User: The target is RNA 2',3'-cyclic phosphodiesterase from Bacillaceae: MTGQQTHYFYALELPGETKEMLKGTIHRLQGEFPFKTWVHPQDLHITLAFLGDAPEAKIQAANELIDAALNKTTTFKMEIDQLGIFGRKDSPRIFWAGLEKSNELNAVRNAVFTACEASGFTLETRPFSPHITIARKWVGEEAFKADLLEAMNPFKEELIFHAERVVLYKTHLGKSPKYEPITLFPLASRT

The starting minibinder is: QPKTKKETLEDDLEILEMMMDAYGITEEDTEGSGVATSSNFEEFIGWSDEDYDKLFAKLEKELAQ

Modelled complex:
């Protein structure tokens, strides 16, 4: 039964202050967008590699490679600047806060992804689409209108934060908050 | 305690949404997807947006019954 498996993913952690600012933004968006489920502030993150049901031996191997790959990667600036969706345009399943393009984020993601493949994981090969999921499953009586993404964008003045850690999360289905940090990979500070 | 059929379907829907989220799956045509491989998340690798939509519809219909 697939619903009983333990699920893992690597993500870029959001700082607590950023989660608090997003909590306020999410509260305001809830009044305008009827989505079924809104992400708990503690669960906000940027997914880098989704492992699914993963053997502990493969996870340990990936952790060692990630630790080595990120050892000298320094912290960097991130900017949240838009709203977006995945799924059907008239009934999206994923509602997210989007990020300005970042070569540093792409490099971190590539390091994590490569480490996972070298450890024996077979991963999805779609292009990386960095985002912060804030809600799931449109339930509005009328079709979703994409014009609302720009009209209701709360990030016209960008929300800035610094990327400081990659985290391995374990998923607890049916819970909120649902993600437990298992392993931390701090990025290097500037000297 | 064993999960009911409804709880299993709810878990399956939650997992599928996590996969759609993680992979950035959209309504846009993505024909030419890769190969589904195993009974864990590997079996969904390379699925098209349409494959996900069909599975969602199936699971939601079963849950509504």
């Amino acid at each position: 039964m697939t619903g009983q498996q333990t699920h893992y993913f690597y993500a870029l952690e959001l700082p607590g202050e950023t989660k608090e600012m997003l909590k306020g933004t999410i509260h305001r968006l809830q009044g305008e967008f009827p989505f079924k489920t809104w992400v708990h502030p503690q669960d906000l993150h940027i997914t880098l590699a989704f492992l699914g049901d993963a053997p502990e031996a493969k996870i340990q191997a990936a952790n060692e490679l990630i630790d080595a790959a990120l050892n000298k990667t320094t912290t960097f600036k991130m900017e949240i600047d838009q709203l977006g969706i995945f799924g059907r345009k008239d009934s999206p399943r994923i509602f997210w806060a989007g990020l300005e393009k970042s070569n540093e984020l792409n490099a971190v993601r590539n390091a994590v992804f490569t480490a996972c493949e070298a450890s024996g994981f077979t991963l999805e090969t779609r292009p990386f689409s960095p985002h912060i999921t804030i809600a799931r499953k449109w339930v509005g009586e009328e079709a979703f209108k994409a014009d609302l993404l720009e009209a209701m964008n709360p990030f016209k003045e960008e929300l800035i934060f610094h990327a400081e850690r990659v985290v391995l999360y374990k998923t607890h289905l049916g819970k909120s908050p649902k993600y437990e940090p298992i392993t931390l990979f701090p990025l290097a500070s500037r000297t | 305690q064993p999960k009911t059929k409804k709880e299993t379907l709810e878990d399956d829907l939650e997992i599928l949404e996590m996969m759609m989220d993680a992979y950035g799956i959209t309504e846009e045509d993505t024909e030419g997807s890769g190969v589904a491989t195993s009974s864990n998340f590997e079996e969904f690798i390379g699925w098209s947006d349409e494959d996900y939509d069909k599975l969602f519809a199936k699971l939601e219909k079963e849950l509504a019954q």

All structures and binding outcomes here are computed, not measured. What does the binder mutation I45L do?

Model: Loop residue I45 has no assignable contacts, because the starting binder cannot be placed reliably on the target. I45L is predicted to be tolerated, with about no change. Placement stays uncertain, and the start remains the working design.

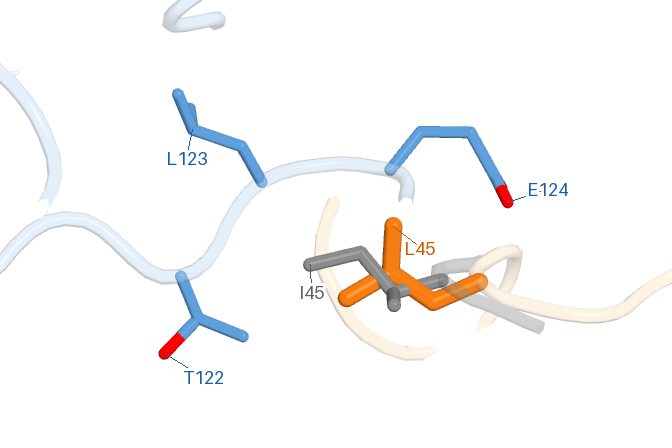
I45L near target T122, L123 and E124, with the old side chain gray, the new one orange and target residues blue. Only one of the repeated predictions is pictured each time, with dashes for its possible hydrogen bonds; the description keeps to bonds found in a majority of the models.

User: What about M20F, in helix 1?

Model: M20 likewise has no clear partners. This variant is expected to be a stronger binder and becomes the working design. The binder now has a defined pose, with F20 against target F86, G87, R93 and I94. A rigid aromatic ring probably fills this patch better than flexible methionine.

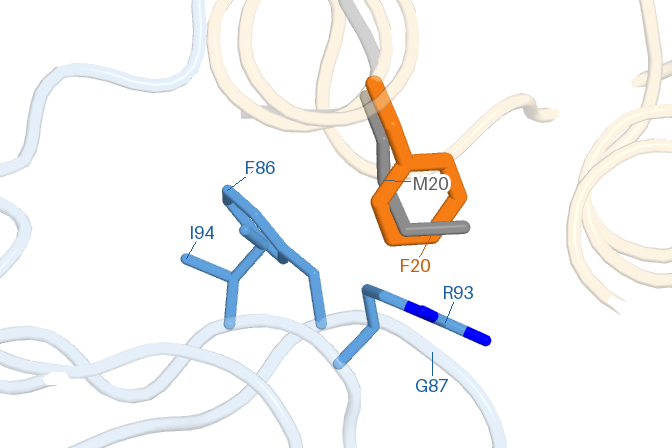
M20F beside target F86, G87, R93 and I94.

User: And D11F+T37L?

Model: D11, in helix 1, touches target L173, while loop residue T37 has no consistent partner. The pair is predicted to destabilize the complex and is dropped. No reliable pose emerges to explain why, and neither mutation can be blamed alone.

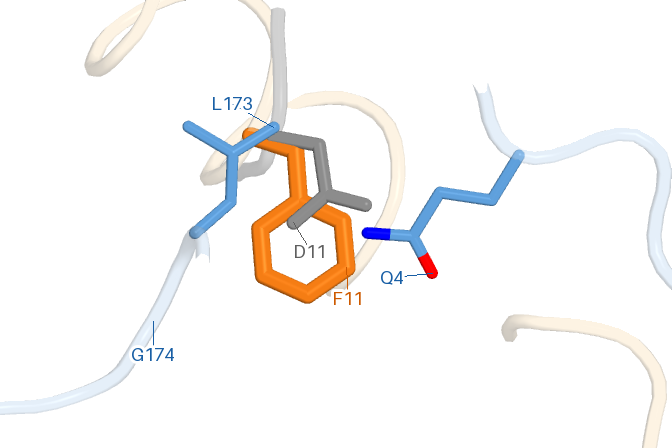
D11F near target Q4, L173 and G174.

User: How does D11L+F20S fare?

Model: D11 meets target L173, and F20 occupies the patch around target F86. The variant is expected to be a weaker binder. Its placement becomes uncertain, plausibly because small, polar serine cannot replace the ring, though D11L may contribute.

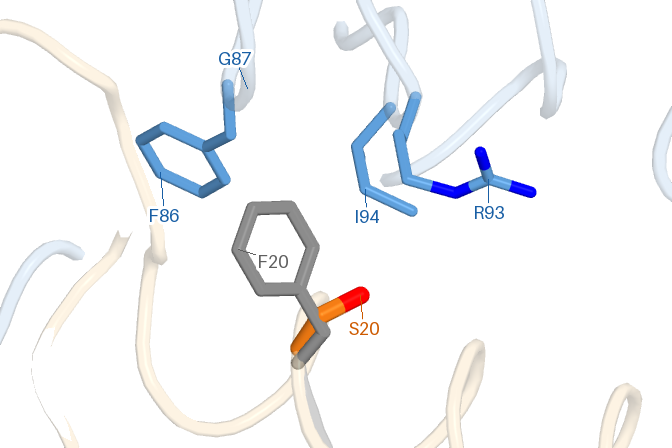
F20S with target F86, G87, R93 and I94.

User: What happens with F56W?

Model: F56, in helix 2, lies against target R93. The mutation is expected to reduce affinity. W56 keeps that contact, but binder E17 and E60 lose their salt bridges to R93. New interactions, including a bridge to it from binder D53, apparently fail to compensate.

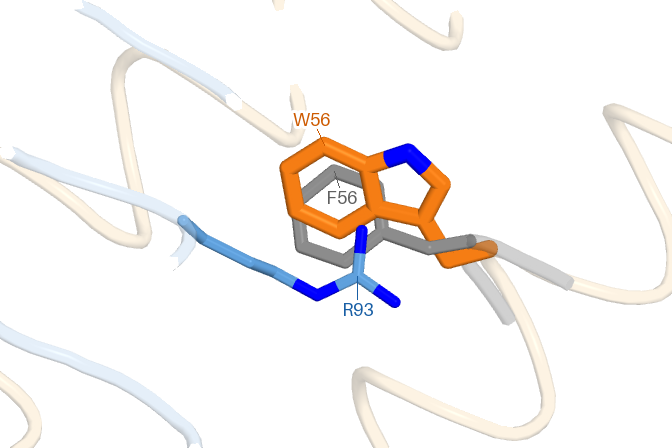
F56W next to target R93.

User: And S39M?

Model: S39 sits in the loop without a lasting target contact. S39M is predicted to be advantageous and joins the working design. M39 only grazes target H7, which binder M18 now also contacts, while binder E17 loses its bridge to target R93. The benefit may be indirect.

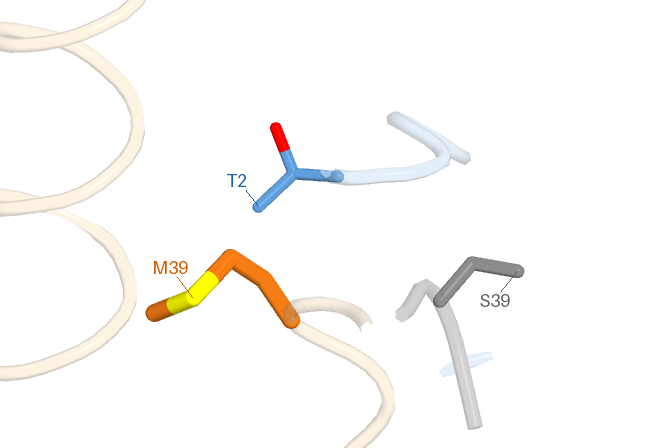
S39M near target T2, with the old binder overlaid on the new pose.

User: What does F20M do?

Model: F20 rests on target F86, G87, R93 and I94. Restoring methionine is predicted to be severely damaging. The defined pose disappears, supporting the idea that the ring anchors the binder.

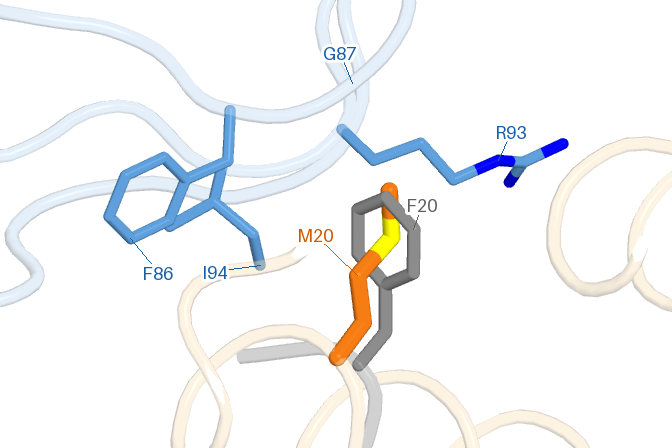
F20M among target F86, G87, R93 and I94.

User: How about Y23W+M39T?

Model: Y23, in helix 1, contacts target E124, and M39 brushes target H7. This variant is expected to be a much weaker binder. W23 still meets E124, T39 skims target T2, and binder M18 loses target H7. Extra bulk at 23 or lost packing near H7 could be responsible.

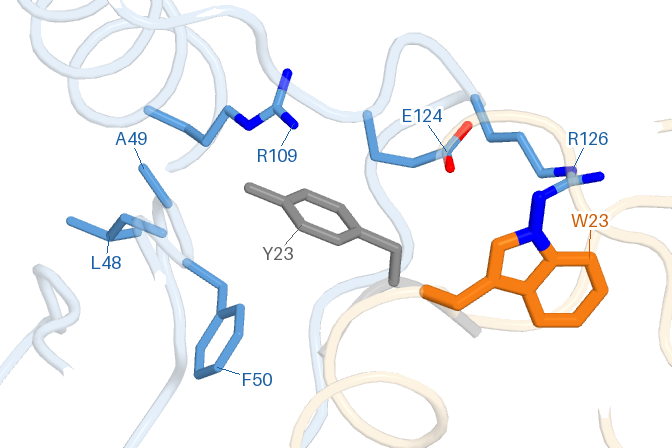
Y23W with nearby target residues including F50, E124 and R126.

User: And D21F?

Model: D21, in helix 1, touches target I94, hydrogen-bonds to target H131 and T133, and forms a salt bridge with target R136. The mutation is predicted to destabilize the complex greatly. No dependable pose remains, probably because a phenyl ring offers neither the charge nor the hydrogen bonds.

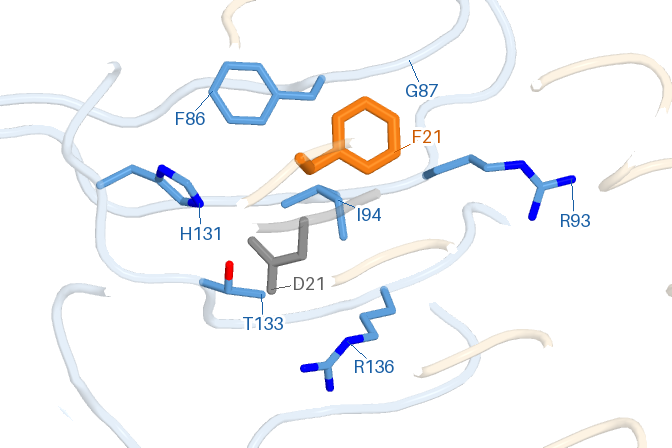
D21F amid target residues including I94, H131, T133 and R136.

User: What about F56D?

Model: F56 leans on target R93. F56D is expected to reduce affinity sharply, and the binder's position becomes unclear. Although aspartate could pair with arginine, this spot seems to prefer a flat face of phenylalanine's size.

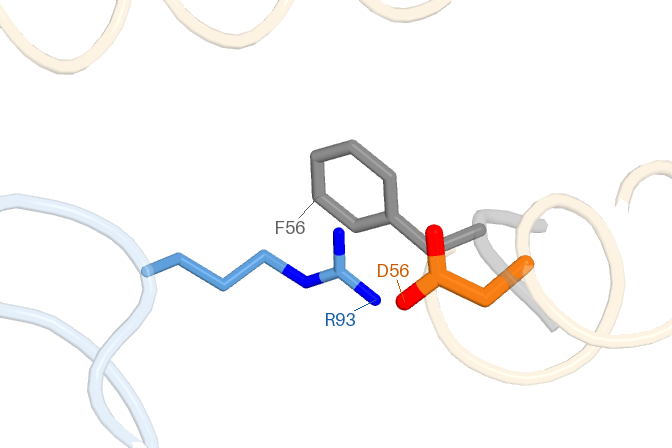
F56D beside target R93, with the variant overlaid on the earlier pose.

User: How does F20L+W47V compare?

Model: F20 covers the target F86 patch, and loop residue W47 makes a backbone hydrogen bond to target R126. The pair is predicted to be highly damaging. V47 keeps that bond, but L20 loses target G87 and the binder shifts. Leucine may fill the patch less well, though losing tryptophan could also matter.

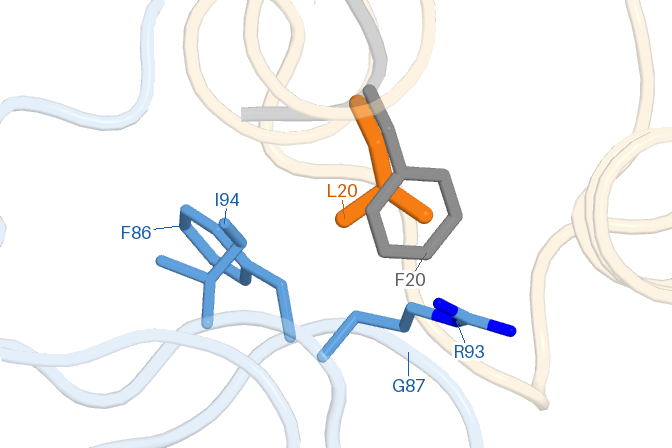
F20L against target F86, G87, R93 and I94.

User: And E28R+F41P, both in the loop?

Model: E28 has no regular partner, while F41 touches target F50 and E124. Together the mutations are expected to enhance affinity, and both enter the working design. P41 meets target F50 and G52, and R28 just reaches target R126. Binder I25, T26 and M39 gain contacts with target R126, F86 and M1, respectively. Proline may favor a better-fitting loop shape, but neither mutation is tested alone.

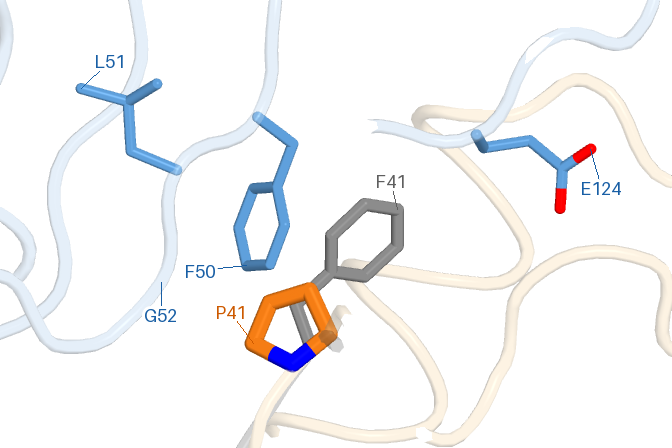
F41P near target F50, L51, G52 and E124.

User: What does I15H do?

Model: I15, in helix 1, contacts target H7 and L173. This variant is expected to be a weaker binder. H15 retains H7 but loses L173, suggesting that a polar ring suits that leucine less than an aliphatic side chain does.

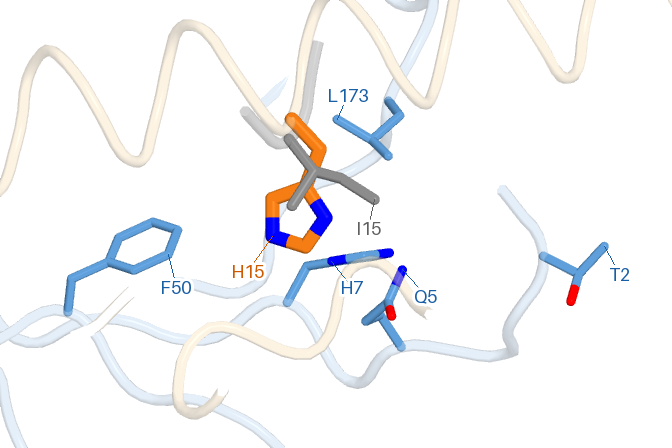
I15H with target residues including H7, F50 and L173.

User: And D21L?

Model: D21 holds the polar network with target H131, T133 and R136. D21L is predicted to be very damaging, leaving no trustworthy pose. Leucine is closer to aspartate in size than phenylalanine is, so the missing carboxylate is the likely common cause.

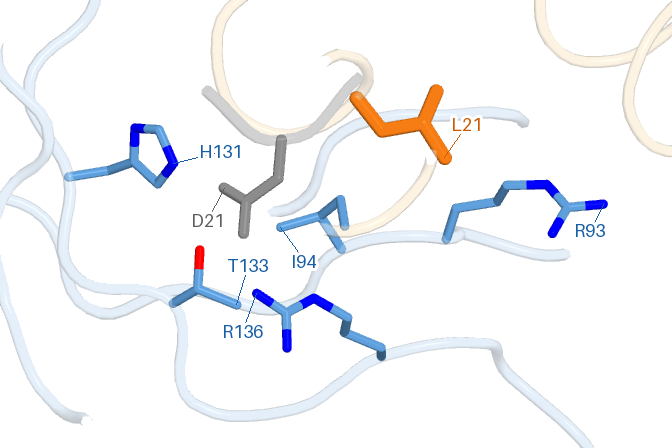
D21L near target H131, T133 and R136, with the variant overlaid on the earlier pose.

User: What about D49L?

Model: D49, in helix 2, makes no persistent target contact. The mutation is predicted to stabilize the complex and is kept. L49 settles against target G87 and R88, binder I25 gains a backbone hydrogen bond with that glycine, and binder M18 reaches target F9. Leucine probably helps seat the binder along the target's G87 loop.

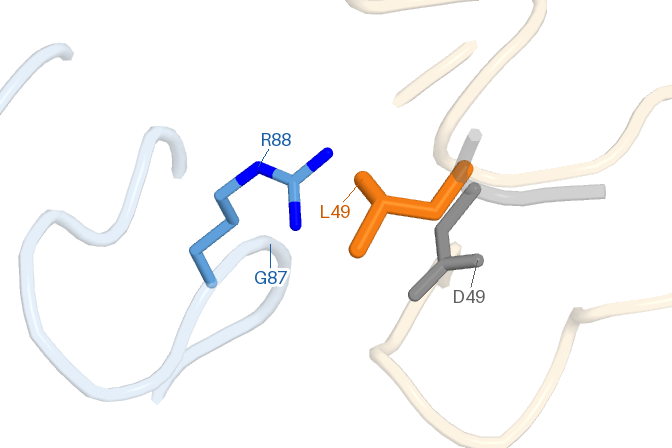
D49L beside target G87 and R88.

User: Which design is best overall?

Model: The one carrying M20F+E28R+S39M+F41P+D49L, which is expected to be a far stronger binder than the start: QPKTKKETLEDDLEILEMMFDAYGITERDTEGSGVATSMNPEEFIGWSLEDYDKLFAKLEKELAQ

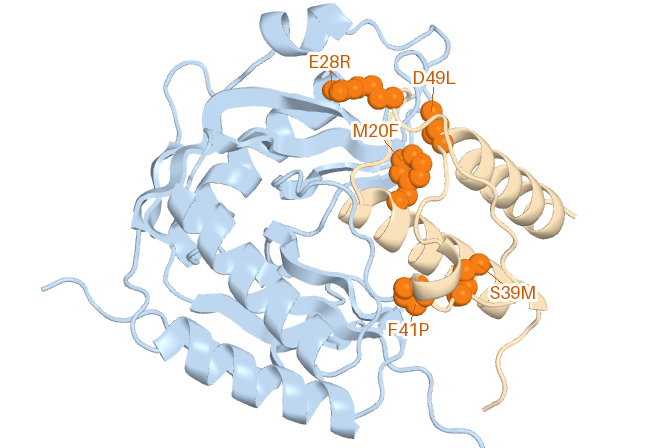
The final complex, with the target pale blue, the binder pale orange and side chains that differ from the start as orange spheres.

User: What does this target want from a binder?

Model: The predictions favor two neighboring anchors on helix 1: phenylalanine at 20 for target F86, G87, R93 and I94, and aspartate at 21 for target H131, T133 and R136. Around them, they favor aliphatic side chains at 15, facing target H7 and L173, and at 49, facing target G87 and R88, plus phenylalanine at 56 against target R93. In the binder's loop they prefer M39, and R28 together with P41, for less certain reasons.

They disfavor hydrophobic replacements at 21, histidine at 15, giving up the ring at 20, and either tryptophan or aspartate at 56. Added nonpolar contact appears useful where a residue lacks a partner, but costly where it replaces an established polar network.